# Mutational analysis of an antibody Fv modelled against an actinomycete tRNA-(guanine-N1)-methyltransferase

Target sequence, possibly one domain of the protein: MSGGVSIDIGRVDEIPVGEGRTFAIDGTQIAVFRLRDDSLRAVDAVCPHKGGPLADGLADARVIVCPLHNHTFDLCTGTEVSGAQMSVRSYPVEAVDGTIRVTL

Starting Fv, heavy and light variable domains: VH: DVHLQESGPGLVKPSQSLSLTCYVTGYSINIHVAWTWIRQFPGNKLEWMGYIFFSGFTNYNPSLKNRISITRDTSKNQFFLKLNSVTAEDTASYYCAALIFEDDEDLDYWGQGTTLTVSS VL: QIVLTQSPAIMSASPGEKVTLTCSASSTIRFNDLYWYQQKPGSSPKLWIYSTSNLASGVPARFSGSGSGTSYSLTISSLEAEDGASYFCHQNNTPPWTFGGGTKLEIK

The predicted pose of the binder on its target:
Amino acid sequence: MSGGVSIDIGRVDEIPVGEGRTFAIDGTQIAVFRLRDDSLRAVDAVCPHKGGPLADGLADARVIVCPLHNHTFDLCTGTEVSGAQMSVRSYPVEAVDGTIRVTL
Amino acid sequence: DVHLQESGPGLVKPSQSLSLTCYVTGYSINIHVAWTWIRQFPGNKLEWMGYIFFSGFTNYNPSLKNRISITRDTSKNQFFLKLNSVTAEDTASYYCAALIFEDDEDLDYWGQGTTLTVSS
Amino acid sequence: QIVLTQSPAIMSASPGEKVTLTCSASSTIRFNDLYWYQQKPGSSPKLWIYSTSNLASGVPARFSGSGSGTSYSLTISSLEAEDGASYFCHQNNTPPWTFGGGTKLEIK
Repeated sequence: MSGGVSIDIGRVDEIPVGEGRTFAIDGTQIAVFRLRDDSLRAVDAVCPHKGGPLADGLADARVIVCPLHNHTFDLCTGTEVSGAQMSVRSYPVEAVDGTIRVTL
Repeated sequence: DVHLQESGPGLVKPSQSLSLTCYVTGYSINIHVAWTWIRQFPGNKLEWMGYIFFSGFTNYNPSLKNRISITRDTSKNQFFLKLNSVTAEDTASYYCAALIFEDDEDLDYWGQGTTLTVSS
Repeated sequence: QIVLTQSPAIMSASPGEKVTLTCSASSTIRFNDLYWYQQKPGSSPKLWIYSTSNLASGVPARFSGSGSGTSYSLTISSLEAEDGASYFCHQNNTPPWTFGGGTKLEIK
């Protein structure tokens, strides 16, 4: 188990299915995505390329596509998939009684 | 054609807040545009202050963290800057800008700027 | 944050001369996302060159940009009187976005 700090950051129903939303936690901005199977994914909200808003991008079960220049990141590893040496942090996230819980 | 115009008070006392409005015409706010505030100090140094996207997502220069707020009103096609606890060091010309990012070209549009003086 | 250094602050040249302005970055700028702005007194900065080497709309062909990594330049192949202005380099690849201190180009 991770030794990180778990924080409740909002309600799952704030996020439409298939979309993402940005949450600010202790000076860190985290994008949380609600996938079609109701699972959650969480990554850094700020694209390392030009600061694009990742929560506004297109996500599926595996990846998030930044809306500015289509840089694509694996939601589990945070690694950019086309080989452009950049990454975002990926965070453990779960729904607990309708509340989003993220581990920093 | 896209036009941006800043509006604000011109003079603000130390420790107060400054508030500016950017009026946008000829373009509707959309997801590919960073609606941006930039200031230019006496001596011509430029500083990026922050931006807001259509979704409400913001990112700020860390040097201004906790003092800066950028908001927008999509129904009025306007976006706003608020800077709290100002000092004489905040005296500058303030520009709003629409920074448009495309795969093979970038476009930006800047307002004419408005000078904001912080003086007792 | 990436610090952009432009030196000297003021440069003078005569019409017809080749002029090169330089911009040095404190760390590598990914994808060569280095931009140049031109500013004349009383006006806002104008995008002049984007992504290192692409001329903005309306920019004369005598302008060119080059560079990679931490070293970038703007070149005017044959200076014209209308080119007198301040030129700023800018990076918007890695937040916080930053500008160089500018070089004022004066026409003799």

Residues were numbered sequentially along each chain, not by an antibody numbering scheme. All structures and binding effects described here were predicted by computation, not measured.

The site consisted mostly of loops, centred on target P48, H49, K50, G51, G52 and P53. In the starting model, target K50 formed salt bridges with heavy-chain D106 and light-chain D33, and hydrogen bonds with light-chain Y35, N92 and N93. On one side, heavy-chain F53, F57 and F101 covered a surface that included target V46, P53 and L68. On the other, light-chain F31 lay against target H49, H71, A84 and M86. Each variant was compared with the parent sequence, meaning the best design up to that point.

## Light-chain F31->Y

Relative to the parent sequence, light-chain F31->Y weakened the predicted association with the target. The CDR-L1 phenylalanine had rested on target H49, H71, A84 and M86, whereas the tyrosine variant could not be placed reliably. Tyrosine adds a hydroxyl to the same ring, and this patch may have offered it neither room nor a hydrogen-bond partner. The mutation was not kept.

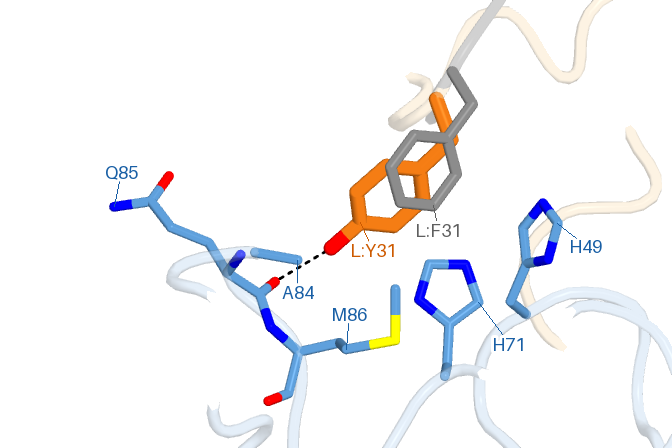
Light-chain F31->Y beside target H49, H71, A84, Q85 and M86, with the old side chain in gray, the new one in orange and target residues in blue. These views use one predicted model apiece and draw its polar contacts as dashes; the text counts only contacts that most of the models share.

## Heavy-chain F57->K

Upon heavy-chain F57->K, the complex was predicted to form much less readily. F57, in CDR-H2, had covered target T22, Q29, A45, V46 and P53, and no dependable binding mode emerged with lysine. A flexible, charged side chain was probably a poor substitute for a flat ring on this uncharged, largely nonpolar surface. F57 was retained.

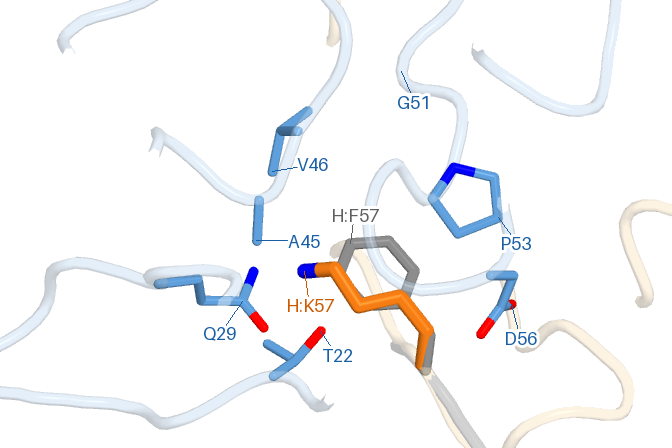
Heavy-chain F57->K, laid onto the earlier design's pose, with target T22, Q29, A45, V46, G51, P53 and D56.

## Light-chain W97->T

In silico, light-chain W97->T lowered affinity for the target sharply. The CDR-L3 tryptophan had only grazed target K50, yet the threonine variant had no well-defined position on the target. So marginal a contact did not explain the loss. Because this part of CDR-L3 usually lies against the heavy chain, a small side chain may have left the binding site poorly supported. The mutation was discarded.

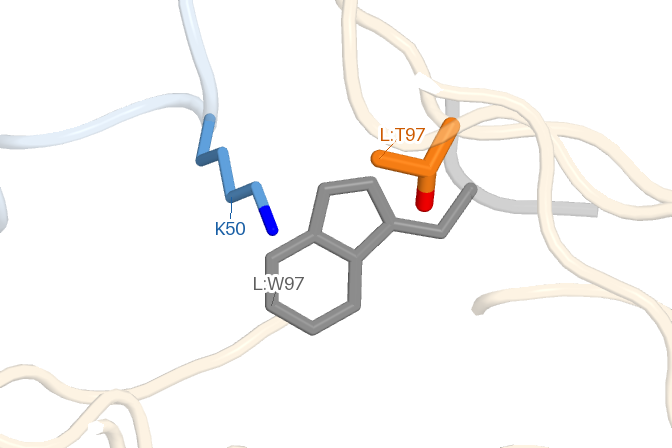
Light-chain W97->T near target K50.

## Heavy-chain D106->E and light-chain D33->P

Versus the parent sequence, the variant with heavy-chain D106->E and light-chain D33->P was predicted to be by far the weaker binder. Both aspartates, in CDR-H3 and CDR-L1 respectively, had formed salt bridges with target K50, and light-chain D33 had also hydrogen-bonded to target H49. The variant could not be modelled confidently on the target. Glutamate keeps the charge but carries it farther out, while proline removes it and constrains the backbone. Either could have disturbed the pairing with the lysine, and neither was kept.

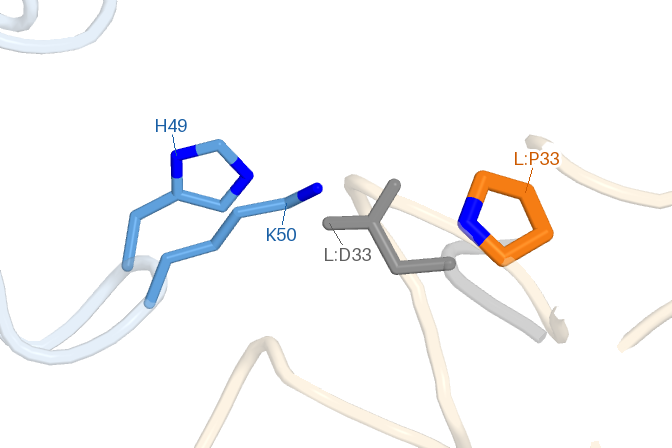
Light-chain D33->P, laid onto the earlier design's pose, with target H49 and K50.

## Light-chain N93->Y and P95->I

Together, light-chain N93->Y and P95->I in CDR-L3 strengthened the predicted association relative to the parent sequence. Y93 preserved the backbone-to-backbone hydrogen bond with target K50 and added side-chain packing on target H49. Where P95 had touched only target G51, I95 reached K50 as well. Elsewhere, heavy-chain N59 gained a hydrogen bond to the target G51 backbone, and light-chain R30 exchanged its bond to the backbone of target P48 for bonds to the backbones of A84 and Q85.

The larger side chains may have fitted the target loop more closely, although their separate contributions were not resolved. This variant became the parent sequence.

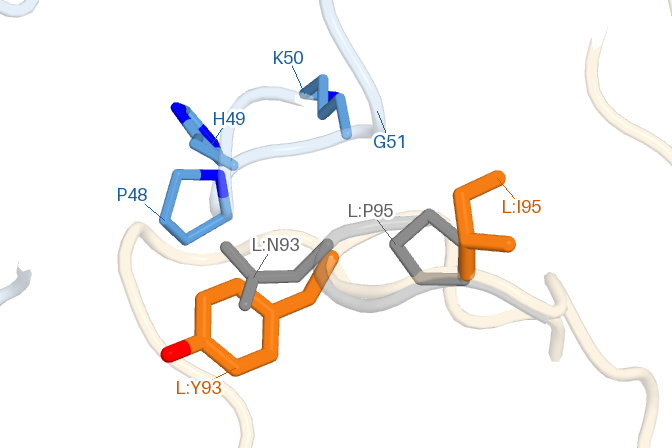
Light-chain N93->Y and P95->I with target P48, H49, K50 and G51.

## Heavy-chain I29->S

With heavy-chain I29->S, the modelled complex formed less readily. This CDR-H1 position made no persistent contact with the target as either isoleucine or serine. Light-chain Y93 lost its packing on target H49, but that change was remote from the mutation and did not establish a cause. The parent sequence stayed as it was.

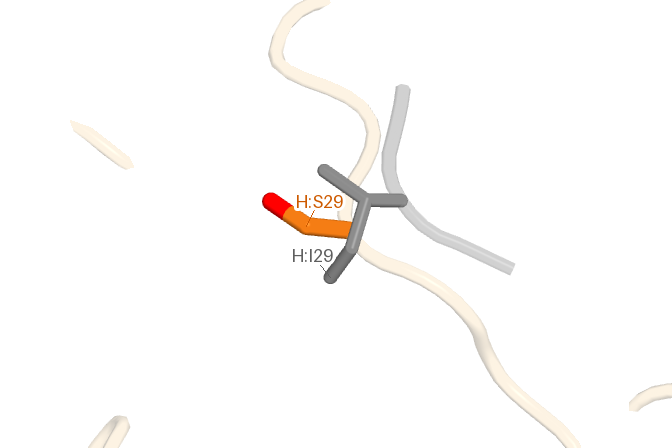
Heavy-chain I29->S, with the old binder laid onto the new pose and no target residue close enough to be drawn.

## Light-chain W97->F

In silico, light-chain W97->F raised affinity for the target substantially. In this parent sequence the tryptophan packed against target K50, and phenylalanine did the same, so the contacts alone did not account for the gain. Taken with the threonine result, it suggested that the position needed a large nonpolar side chain, and that a single ring fitted beside the lysine better than the bulkier indole. F97 was carried forward.

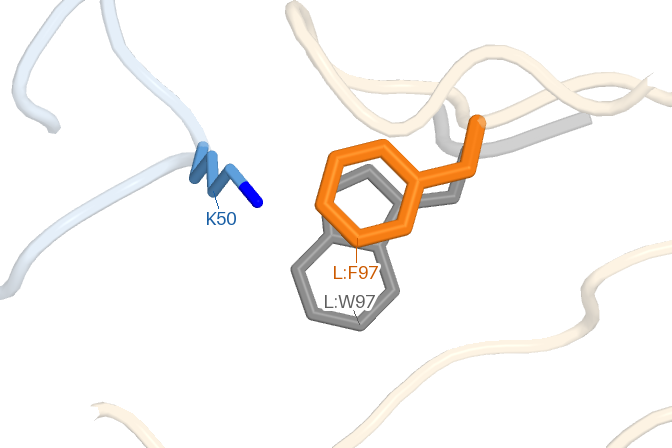
Light-chain W97->F near target K50.

## Light-chain Y93->I

Compared with the parent sequence, the light-chain Y93->I variant was expected to be a much weaker binder. Isoleucine kept the backbone hydrogen bond to target K50 and the packing on H49, and it also packed on K50. Around it, light-chain R30 gained contact with target M86, F31 with target A84, and Y35 a hydrogen bond to target K50. However, light-chain D33 lost its hydrogen bond to target H49, R30 lost its bond to the target A84 backbone, and I95 no longer packed on target K50.

The beta-branched side chain may have displaced neighbours that had fitted well around the tyrosine. The new contacts evidently did not compensate, and Y93 was retained.

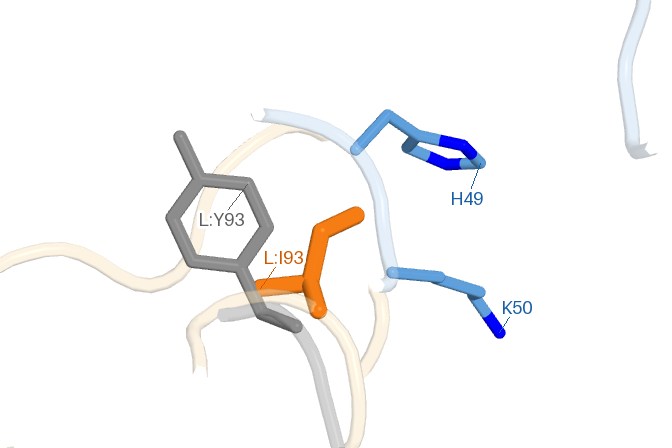
Light-chain Y93->I with target H49 and K50.

## Light-chain F31->N

Relative to the parent sequence, light-chain F31->N greatly weakened the computed association. F31 was now packed on target H49, H71 and M86, and its replacement left the binding mode uncertain. A small polar amide probably could not reproduce the broad contact of a phenyl ring with the histidines and methionine. The mutation was dropped.

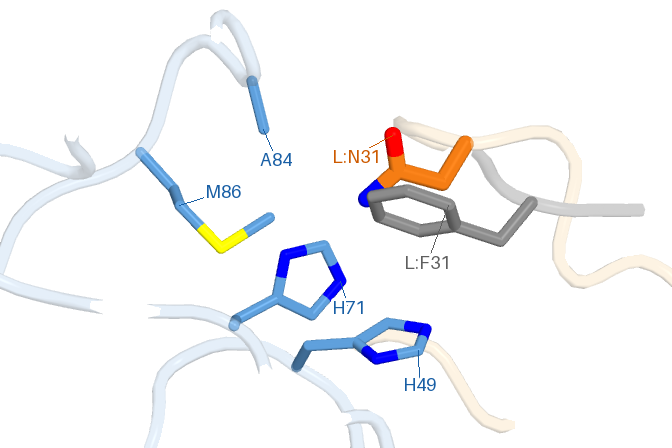
Light-chain F31->N with target H49, H71, A84 and M86.

## Light-chain Y93->S and F97->W

Upon light-chain Y93->S and F97->W, the complex was predicted to form far less readily. S93 kept the backbone hydrogen bond to target K50 but did not pack on H49, while W97 still lay against K50. The hydrogen bonds from heavy-chain N59 to the target G51 backbone and from light-chain R30 to the target A84 backbone disappeared. Restoring tryptophan reversed an earlier large gain and could have explained much of the loss, so the cost of serine remained unknown. Neither mutation was kept.

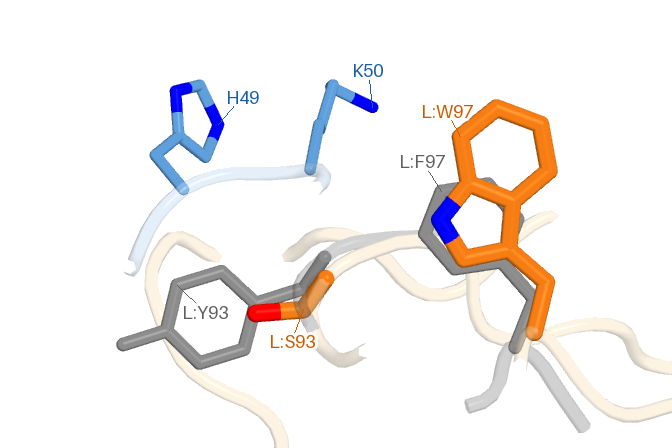
Light-chain Y93->S and F97->W with target H49 and K50.

## Heavy-chain H32->Y and Y51->H

In silico, heavy-chain H32->Y with Y51->H lowered affinity markedly. H32, in CDR-H1, had made only glancing contact with target P67 and L68, while Y51, in CDR-H2, had hydrogen-bonded to the backbone of target K50 and G51. Neither new residue held a lasting contact, and the Fv shifted on the target. Histidine may have been too short to reach the backbone, or the larger residue at position 32 may have moved the Fv. The pair was rejected.

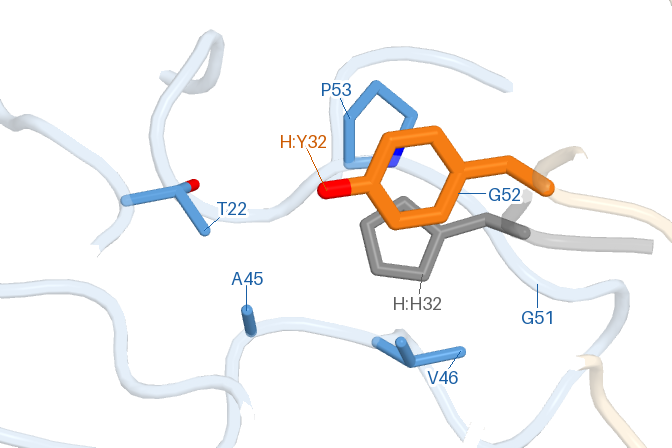
Heavy-chain H32->Y, with the old binder laid onto the new pose, and target T22, A45, V46, G51, G52 and P53.

## Light-chain F31->H

Versus the parent sequence, the light-chain F31->H variant was predicted to bind much more weakly. The packing of F31 on target H49, H71 and M86 gave way to a complex with no reliable geometry. Histidine is aromatic but smaller and more polar, which suggested, as tyrosine had, that a ring alone was insufficient here. F31 remained.

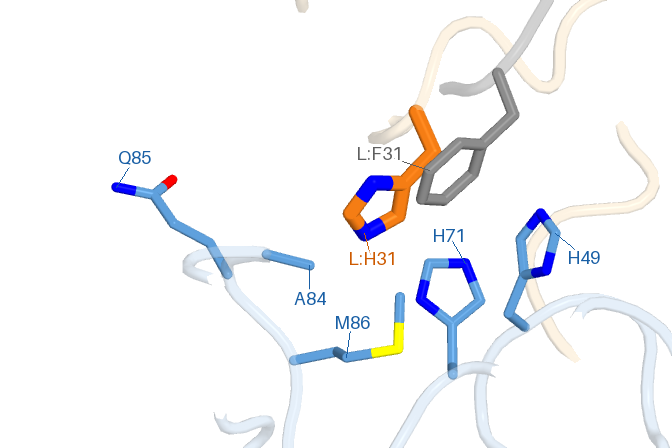
Light-chain F31->H with target H49, H71, A84, Q85 and M86.

## Light-chain F31->V and Y35->F

Light-chain F31->V with Y35->F strongly weakened the modelled association relative to the parent sequence. F31 had covered target H49, H71 and M86, whereas Y35, also in CDR-L1, had only brushed target K50. No trustworthy placement was obtained for the variant. Valine is nonpolar but may have been too short to span the patch, although loss of the Y35 hydroxyl could also have contributed. Both mutations were discarded.

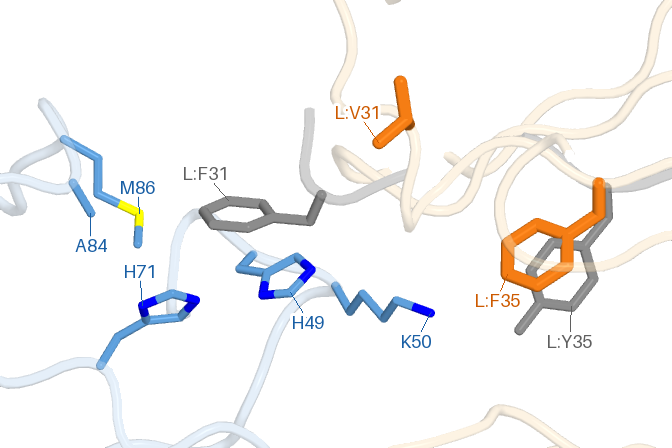
Light-chain F31->V and Y35->F, laid onto the earlier design's pose, with target H49, K50, H71, A84 and M86.

## Light-chain T94->L

After light-chain T94->L, the modelled complex formed much less readily. The CDR-L3 threonine had lain at the edge of contact with target P48 and K50. Leucine packed on P48, but heavy-chain D106 lost a hydrogen bond to target H69. Replacing a small polar residue with a nonpolar one may have altered how the loop sat, though the contacts explained so large a loss only in part. T94 was retained.

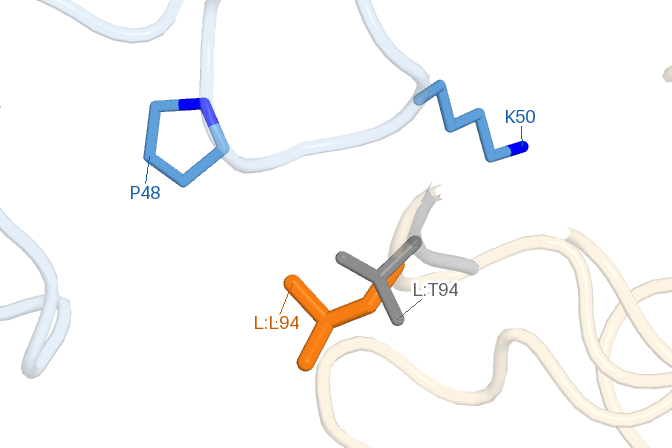
Light-chain T94->L with target P48 and K50.

## Heavy-chain I29->S

In silico, heavy-chain I29->S, now made in the parent sequence carrying light-chain F97, raised affinity for the target. As before, neither residue contacted the target consistently, and light-chain Y93 lost its packing on target H49. The same contact change had thus accompanied opposite outcomes and explained neither. The effect may have been indirect and dependent on the background, or may have reflected variability in the prediction. S29 was carried forward.

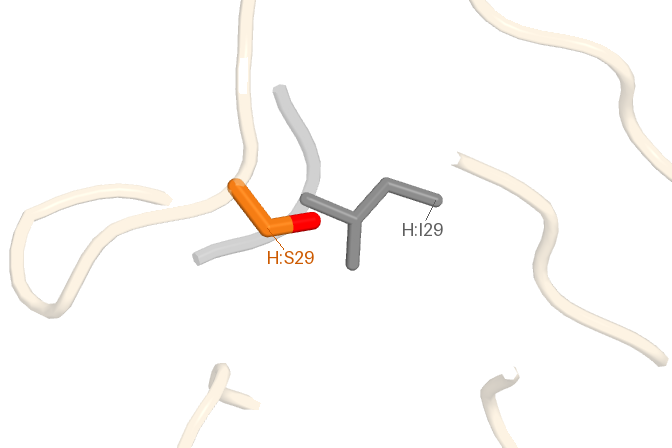
Heavy-chain I29->S, with no target residue close enough to be drawn.

## Light-chain Y93->R and T94->V

Against the parent sequence, the variant with light-chain Y93->R and T94->V was expected to be a far weaker binder. Y93 had hydrogen-bonded through its backbone to target K50, and T94 had just reached target P48. The variant's position on the target was unresolved. Arginine may have placed an unfavorable positive charge near the lysine, and valine removed the threonine hydroxyl, as leucine had. Their effects could not be separated, and neither was kept.

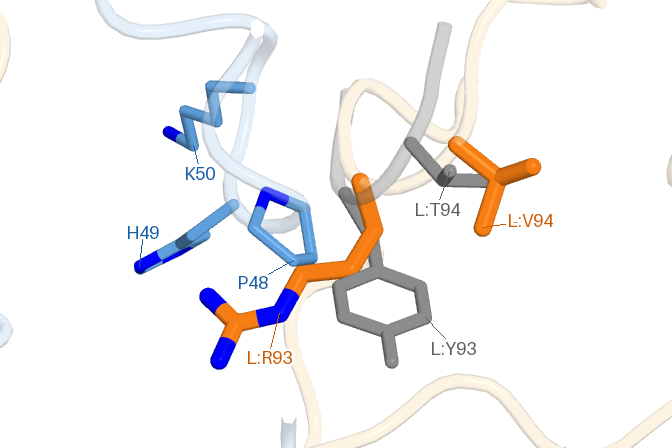
Light-chain Y93->R and T94->V, laid onto the earlier design's pose, with target P48, H49 and K50.

## Final design and requirements of the site

The best design carried heavy-chain I29->S and light-chain N93->Y, P95->I and W97->F. It had a confidently modelled interface and was predicted to bind far better than the starting Fv.

Final sequence: VH: DVHLQESGPGLVKPSQSLSLTCYVTGYSSNIHVAWTWIRQFPGNKLEWMGYIFFSGFTNYNPSLKNRISITRDTSKNQFFLKLNSVTAEDTASYYCAALIFEDDEDLDYWGQGTTLTVSS VL: QIVLTQSPAIMSASPGEKVTLTCSASSTIRFNDLYWYQQKPGSSPKLWIYSTSNLASGVPARFSGSGSGTSYSLTISSLEAEDGASYFCHQNYTIPFTFGGGTKLEIK

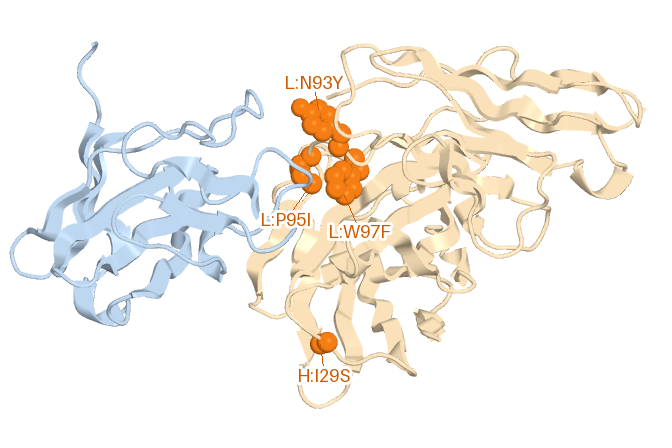
The whole final complex, with the target in pale blue, the binder in pale orange and side chains that differ from the start as orange spheres.

The predictions favored a binder that enclosed target K50 with both charged and nonpolar groups. Heavy-chain D106 and light-chain D33 supplied salt bridges and also hydrogen-bonded to target H69 and H49, respectively. Light-chain N92 and the Y93 backbone added hydrogen bonds to the lysine, and light-chain I95 and F97 packed against it. Phenylalanine was preferred at light-chain 97 and tyrosine at 93, while the benefit of heavy-chain S29 remained unexplained.

On the flanks, the predictions favored phenyl rings: light-chain F31 on target H49, H71 and M86, and heavy-chain F57 on the surface around target A45, V46 and P53. Heavy-chain F53 and F101, which were not varied, covered target L68. Hydrogen bonds completed the interface, from heavy-chain Y51 and N59 to the backbone at target G51, heavy-chain S55 to target D56, heavy-chain T58 and N59 to target Q29, and light-chain R30 to the backbones of target A84 and Q85.

The predictions disfavored smaller or more polar residues at light-chain 31, lysine at heavy-chain 57, threonine or tryptophan at light-chain 97, isoleucine at light-chain 93 and leucine at light-chain 94. They also argued against changing both aspartates around target K50 together, or heavy-chain H32 and Y51 together. Extra nonpolar contact was not favored where it came with the loss of existing hydrogen bonds.